Editing a nanobody against a Flavobacterium BppU N-terminal domain-containing protein

The target is a BppU N-terminal domain-containing protein from Flavobacterium: MGTNKTTLDTLYLVKNSSKKVEIEIAIGDTGQTSLLNMTLDETKIVENHAGNLEKMPILENNLLNGKKLKIVATVTDTSRETNVTYLNIKISGGFLTRTYPLYKMVSEEGDSADYYCQIEFYNPSEK

The starting nanobody, numbered sequentially like the target, is: EVQLVESGGGLVQPGGSLRLSCAASGFTFSSRDIIGWVRRAPGKGEELVAYIYLSDGSTDYADSVKGRFTISADISKNTAYLQMNSLRVEDTAVYYCAKISYIGGVLSVHWGQGTLVTVSS

The predicted pose of the binder on its target:
Amino acid sequence: MGTNKTTLDTLYLVKNSSKKVEIEIAIGDTGQTSLLNMTLDETKIVENHAGNLEKMPILENNLLNGKKLKIVATVTDTSRETNVTYLNIKISGGFLTRTYPLYKMVSEEGDSADYYCQIEFYNPSEK
Amino acid sequence: EVQLVESGGGLVQPGGSLRLSCAASGFTFSSRDIIGWVRRAPGKGEELVAYIYLSDGSTDYADSVKGRFTISADISKNTAYLQMNSLRVEDTAVYYCAKISYIGGVLSVHWGQGTLVTVSS
């Protein structure tokens, strides 16, 4: 079960602003299925989502300091066209727009890859 | 002891320029670090000014300084720079350098002691 695991553990800078931070996720490709769950701290904000996650707000910049966004996804390769799975996370509206491309090659048709991502929000203006 | 040392602050007239430096002592900058500047004006809270991601050279700025300030870094010299052009009275503040590292889920932040910039005629 752990042989096709990919992790991300990173930081996203936010600022003193009421502007919302937004997230968009591209996951899998033709001939692949996917399931994605997303939690902000203890709150489930996306549950059992199939396919790409269209751009959605998370929270305002000024409410995010110290919070952790967890993304857990499984991508299953259902065809023989490619054995590369991917998860591309794009976060915007904070200090910068950041893209976090992840990929994992799987061995056989029907294999799946698990993605475990944690992104902590940090506001350098709040010491 | 691990320290960030700012330099380049001082008194300058409106419209003038200053170049701040932030040099690492007792450690080196890593390609995983984020380096930047926060300022605190008299009687005001702290304002994020500019940051550079050493991994890919990406930068961003507070709206109040865009087009006037430029952040850069030279990893081989363990130094980051803030070029401040077209200075205004409202840029008067103590400027603090910060190094942000995030390794294995652990946030580590080092702050400098600050350098005073005074913009006055």

All structures and changes in binding here are computed, not measured.

What happens if the binder's Ser55, which has no steady target contact, goes to Lys, and Gly105, whose backbone hydrogen-bonds to target Asp9, goes to Arg? Predicted affinity decreases sharply, and the starting design remains the current lead. No reliable complex emerges, so contacts cannot explain the loss.

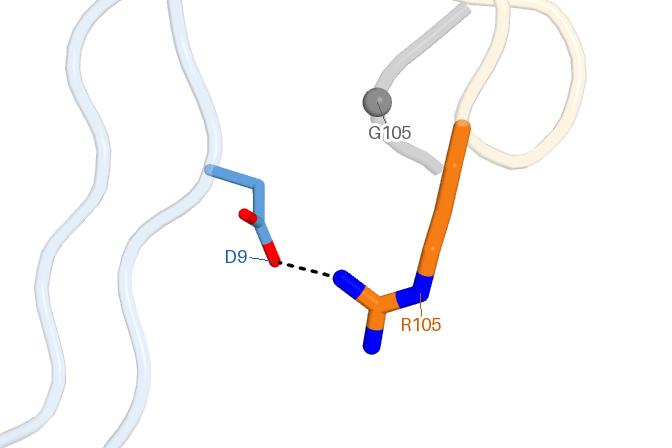
Gly105 to Arg beside target Asp9, with the old residue gray, the new one orange and the target blue. In every panel, a dashed line is a polar contact in that particular model; the description keeps to bonds found in a majority of the models.

In CDR3, Ile100 rests on target Tyr122 and Pro124, while Tyr102 lies along target Asp9, Thr10 and Leu11 and hydrogen-bonds to Asp9 and Glu120. How do Ile100 to Arg and Tyr102 to Ile fare? They are predicted to weaken binding greatly and are dropped. The binder's placement is again uncertain; a charge in a nonpolar site and the lost tyrosine could both contribute.

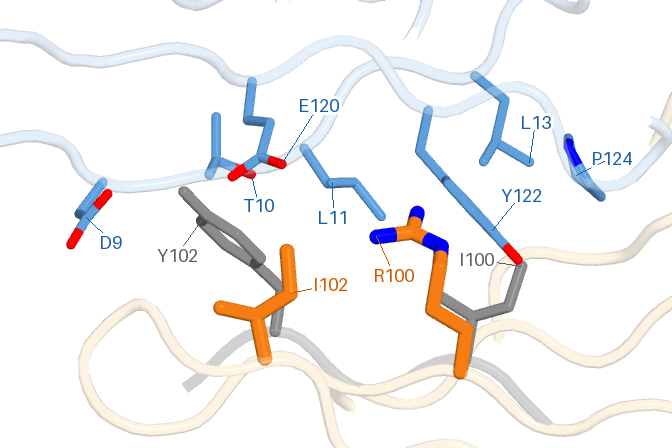
Ile100 to Arg and Tyr102 to Ile, overlaid on the earlier pose, near target Asp9, Glu120, Tyr122 and Pro124.

Arg32 in CDR1 makes no lasting contact, and Tyr51 in CDR2 touches target Leu13, Phe95 and Pro124. What follows from Arg32 to Ser with Tyr51 to Val? Predicted affinity increases greatly, and this becomes the current lead. Val51 keeps target Leu13 and Phe95, while Ser32 stays out of contact. A compact side chain may fit this hydrophobic patch better, though neither edit is tested alone.

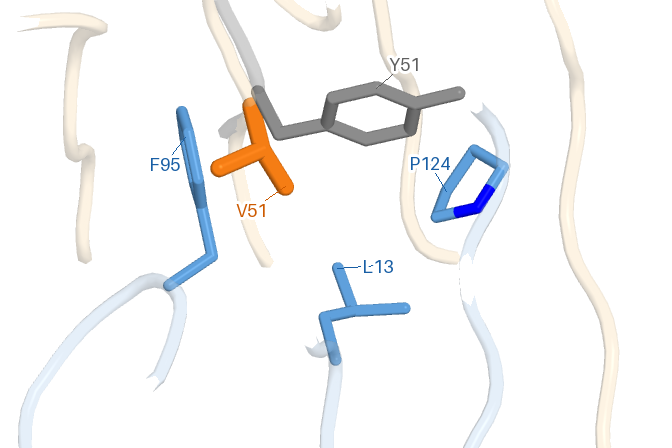
Tyr51 to Val with target Leu13, Phe95 and Pro124.

What about Ile100 to Leu with Val109 to Ile, where both old CDR3 residues touch target Tyr122 and Ile100 also meets target Pro124? The variant is far inferior by the score and is set aside. Both new residues reach Tyr122, but Leu100 loses Pro124, suggesting that isoleucine's branching matters.

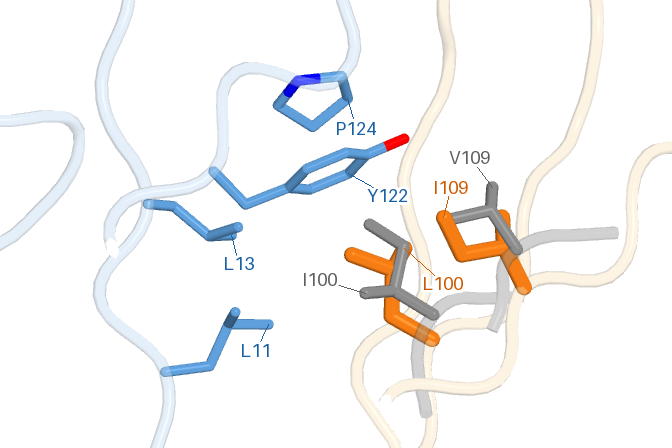
Ile100 to Leu and Val109 to Ile near target Tyr122 and Pro124.

In CDR3, Val106 has no steady partner and Leu107 lies against target Leu11 and Tyr122. What do Val106 to Thr and Leu107 to Arg do? The step is predicted to be neutral and is not kept. Arg107 preserves the packing and forms a salt bridge with target Glu120, but binder Tyr102 loses its hydrogen bond to that residue, perhaps an even trade.

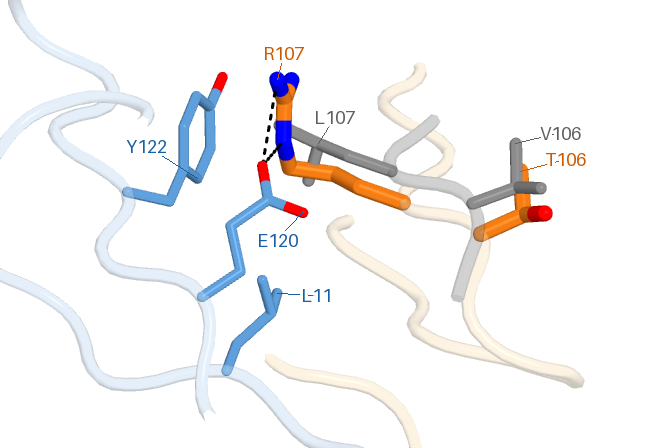
Leu107 to Arg and Val106 to Thr with target Leu11, Glu120 and Tyr122.

Suppose Val51, on target Leu13 and Phe95, returns to Tyr, while CDR3's noncontacting Ile103 goes to Leu: which way does binding move? This is expected to be a weaker binder, so the current lead stands. Tyr51 regains target Pro124 and Leu103 engages nothing. Since Ser32 is still present, the result hints that valine contributed to the earlier gain.

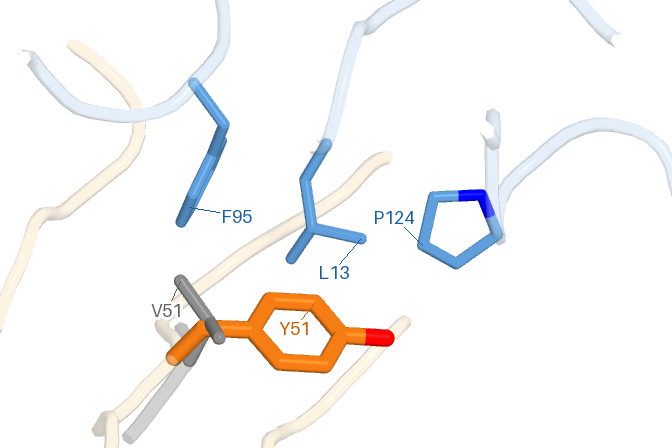
Val51 to Tyr with target Leu13, Phe95 and Pro124.

Ile100 touches target Tyr122 and Pro124, and Tyr102 hydrogen-bonds to target Asp9 and Glu120. What comes of Ile100 to Leu with Tyr102 to Arg? Predicted affinity decreases, and neither edit is kept. Arg102 forms salt bridges with both acids, while Leu100 again misses Pro124. The charge pairs apparently do not make up for what the original residues supply.

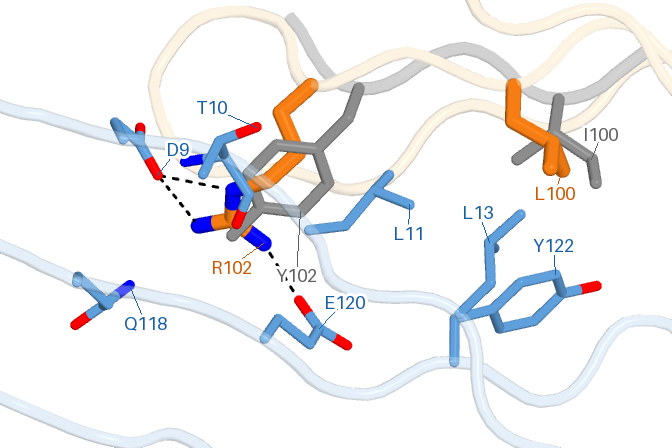
Tyr102 to Arg and Ile100 to Leu near target Asp9, Leu11, Glu120 and Tyr122.

Ser58 in CDR2 hydrogen-bonds to target Arg98, while binder Val106 has no regular contact. How do Ser58 to Asp and Val106 to Leu compare? Predicted affinity is about the same, leaving the current lead in place. Asp58 makes a salt bridge with Arg98, and Leu106 stays unengaged. The cost of stripping water from the charges may cancel their attraction.

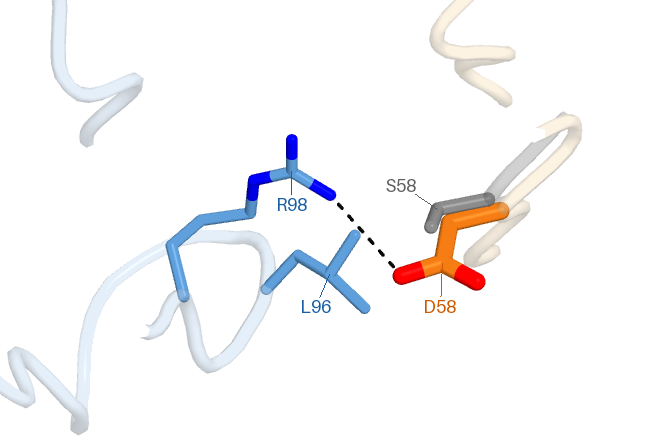
Ser58 to Asp beside target Leu96 and Arg98.

What if Val51, on target Leu13 and Phe95, and Ile100, on target Tyr122 and Pro124, both go to Trp? The pair is predicted to be strongly deleterious and is discarded. No dependable binding arrangement appears, possibly because one or both sites lack room for so large a ring.

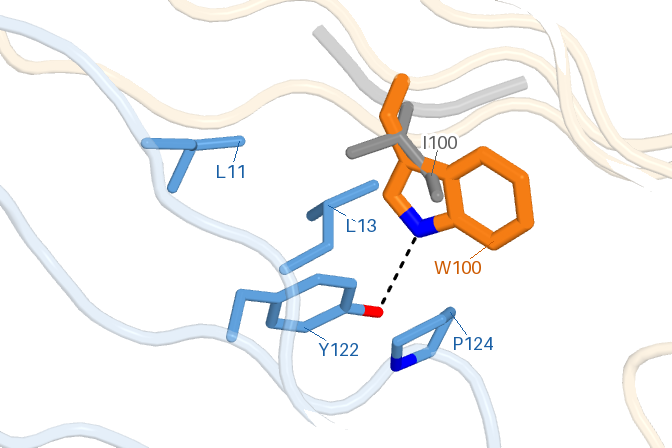
Ile100 to Trp near target Leu11, Leu13, Tyr122 and Pro124.

Ser58 hydrogen-bonds to target Arg98, and Leu107 touches target Leu11 and Tyr122. What is the effect of Ser58 to Ala with Leu107 to Arg? The variant is superior by the score and becomes the current lead. Ala58 settles against target Leu96. Arg107 keeps the packing, pairs with target Glu120 and hydrogen-bonds to Tyr122, while binder Tyr102 loses its Glu120 bond. In the framework, Val38 gains target Ser125, and Leu48 gains target Asn123 and a backbone hydrogen bond to target Asn16. Arg107 was earlier part of a neutral step, so Ala58 or the combination may be responsible.

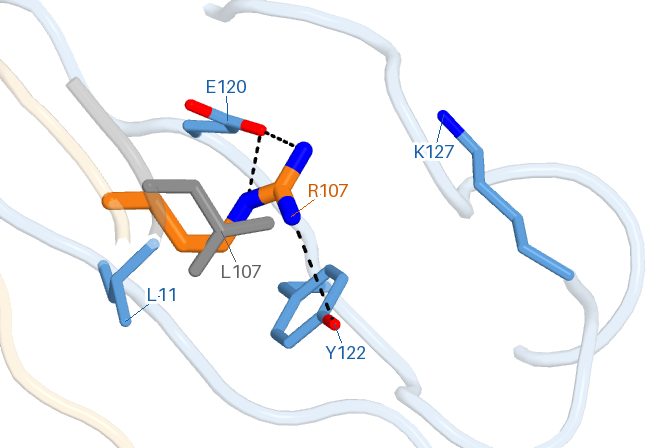
Leu107 to Arg with target Leu11, Glu120, Tyr122 and Lys127.

How does Val51 to Tyr, at target Leu13 and Phe95, fare alongside Ser108 to Arg, at a CDR3 position without steady contact? Predicted affinity decreases steeply, and both are dropped. Tyr51 adds target Pro124 and binder Glu46 pairs with target Lys127, but the newly gained Val38 and Leu48 contacts vanish. Arg108 finds no partner. The larger ring may shift how the framework sits.

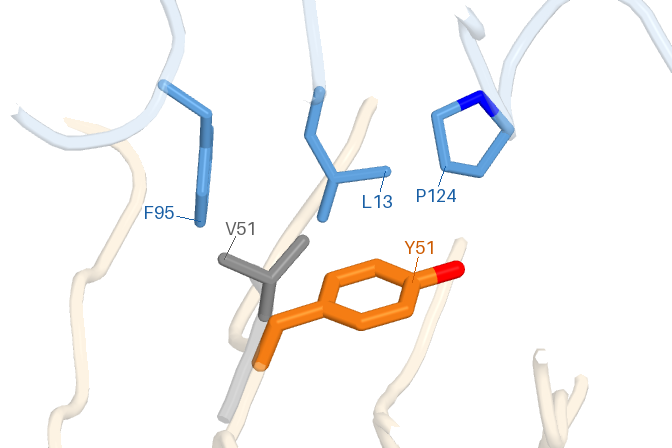
Val51 to Tyr beside target Leu13, Phe95 and Pro124.

Tyr53 in CDR2 covers target Leu13, Leu96 and Arg98, and Ile100 meets target Tyr122 and Pro124. Where do Tyr53 to Ile and Ile100 to Phe take the design? It is expected to be a much weaker binder and is not adopted. Phe100 keeps both partners, but binder Ile53 and Ile34 lose Leu13, and Leu48 loses its bond to target Asn16. Either poorer coverage of Leu13 or extra bulk at position 100 could explain this.

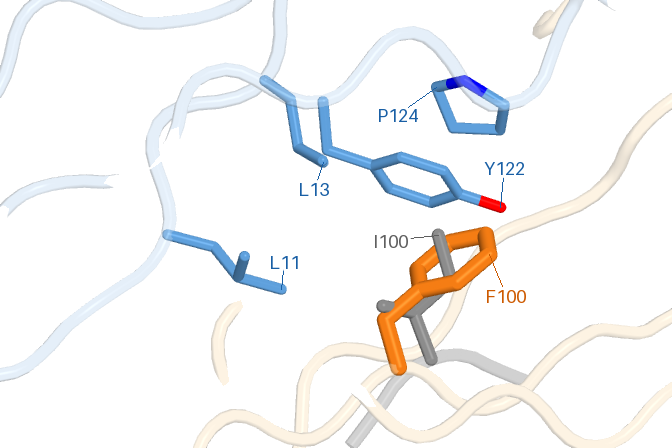
Ile100 to Phe near target Leu11, Leu13, Tyr122 and Pro124.

Asp56 in CDR2 forms a salt bridge with target Arg98, and Tyr102 spans target Asp9, Thr10 and Leu11. What results from Asp56 to Gln with Tyr102 to Thr? The step is predicted to weaken binding greatly and is rejected. Gln56 has no stable contact, and Thr102 reaches only Leu11. Losing the charge pair and losing the ring with its Asp9 hydrogen bond are both plausible costs.

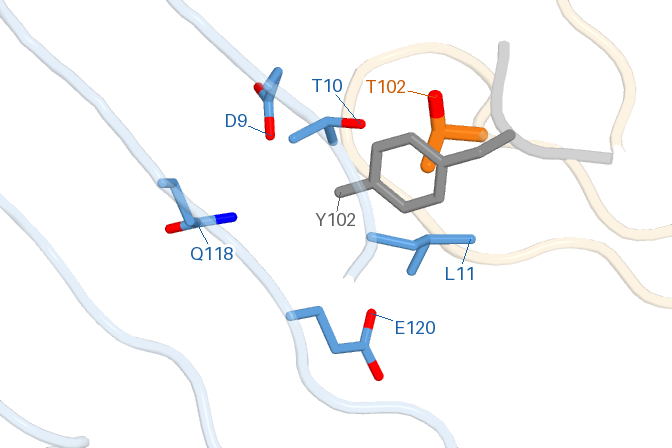
Tyr102 to Thr near target Asp9, Thr10 and Leu11.

With Tyr53 on target Leu13, Leu96 and Arg98, and Tyr102 on target Asp9, Thr10 and Leu11, what do Tyr53 to Phe and Tyr102 to Arg bring? The result is far inferior by the score, so both tyrosines stay. Phe53 loses Leu13. Arg102 bridges to target Asp9 and Glu120 but approaches target Lys68, whose like charge may offset the attraction.

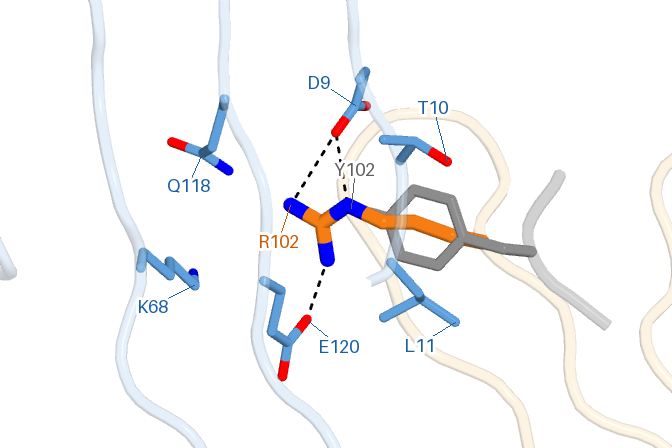
Tyr102 to Arg near target Asp9, Lys68 and Glu120.

Val51 touches target Leu13 and Phe95, and Val109 touches target Tyr122. What happens with Val51 to Tyr and Val109 to Ala? Predicted affinity decreases markedly, and the valines are retained. Tyr51 again adds target Pro124 as framework contacts with target Ser125 and Asn16 disappear. Ala109 only grazes Tyr122, probably being too short to cover the ring.

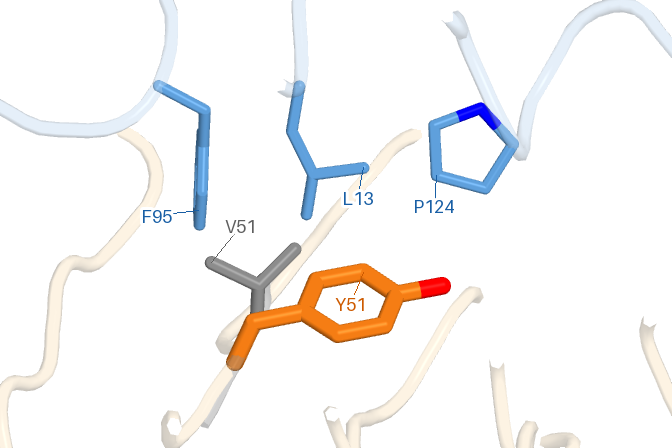
Val51 to Tyr among target Leu13, Phe95 and Pro124.

How about Tyr102 to Gln, replacing the ring along target Asp9, Thr10 and Leu11, with Val109 to Tyr at target Tyr122? These edits are predicted to be highly deleterious and are left behind. Gln102 holds only a hydrogen bond to the Asp9 backbone, while Tyr109 still meets Tyr122. Binder Arg107 gains polar contacts with Asp9 and Thr10, seemingly too little to replace packing lost here and at target Leu13 and Ser125.

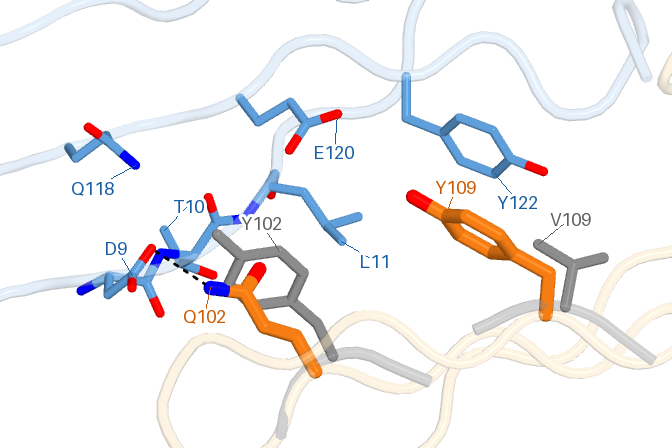
Tyr102 to Gln and Val109 to Tyr near target Asp9, Leu11 and Tyr122.

Asp56 pairs with target Arg98, and Gly105 now only brushes target Asp9. What do Asp56 to Glu and Gly105 to Ser do? They are predicted to strengthen binding, and both enter the current lead. Glu56 keeps the salt bridge, and Ser105 hydrogen-bonds to Asp9. The added bond, the longer acid's reach or both may account for the gain.

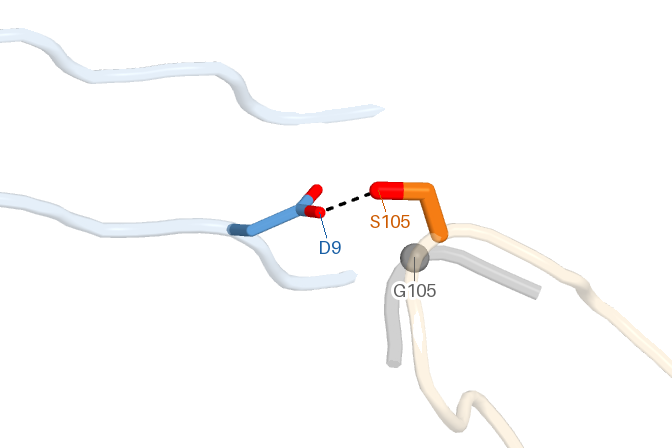
Gly105 to Ser beside target Asp9.

The best design overall carries Arg32 to Ser, Tyr51 to Val, Asp56 to Glu, Ser58 to Ala, Gly105 to Ser and Leu107 to Arg, and is expected to be a much stronger binder than the start: EVQLVESGGGLVQPGGSLRLSCAASGFTFSSSDIIGWVRRAPGKGEELVAVIYLSEGATDYADSVKGRFTISADISKNTAYLQMNSLRVEDTAVYYCAKISYIGSVRSVHWGQGTLVTVSS

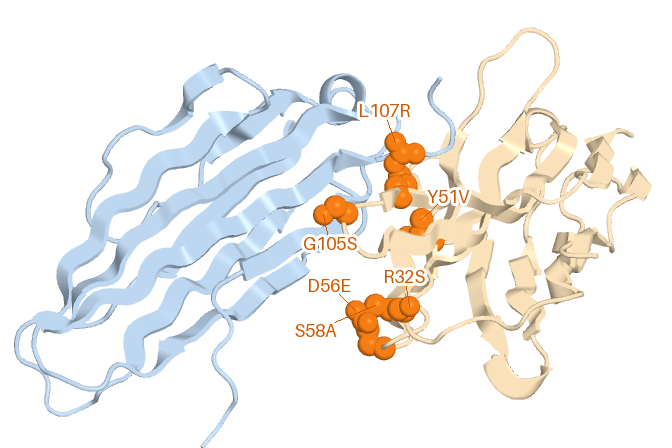
The final complex, with the target pale blue, the binder pale orange and side chains that differ from the start as orange spheres.

The predictions favor a binder that covers target Leu13, Phe95, Tyr122 and Pro124 with compact, branched side chains: Val51, Ile100 and Val109, supported by framework Leu48. Around these they favor Tyr53 and Ala58 against target Leu96, an acid at position 56 facing target Arg98, Tyr102 and Ser105 hydrogen-bonding to target Asp9, and Arg107 pairing with target Glu120 while keeping its packing.

Since the edits come in pairs, each single preference is an inference. With that caution, the predictions argue against aromatics at binder position 51, against replacing Tyr53, Ile100, Tyr102 or Val109 even with similar residues, and against adding salt bridges at the expense of a close fit.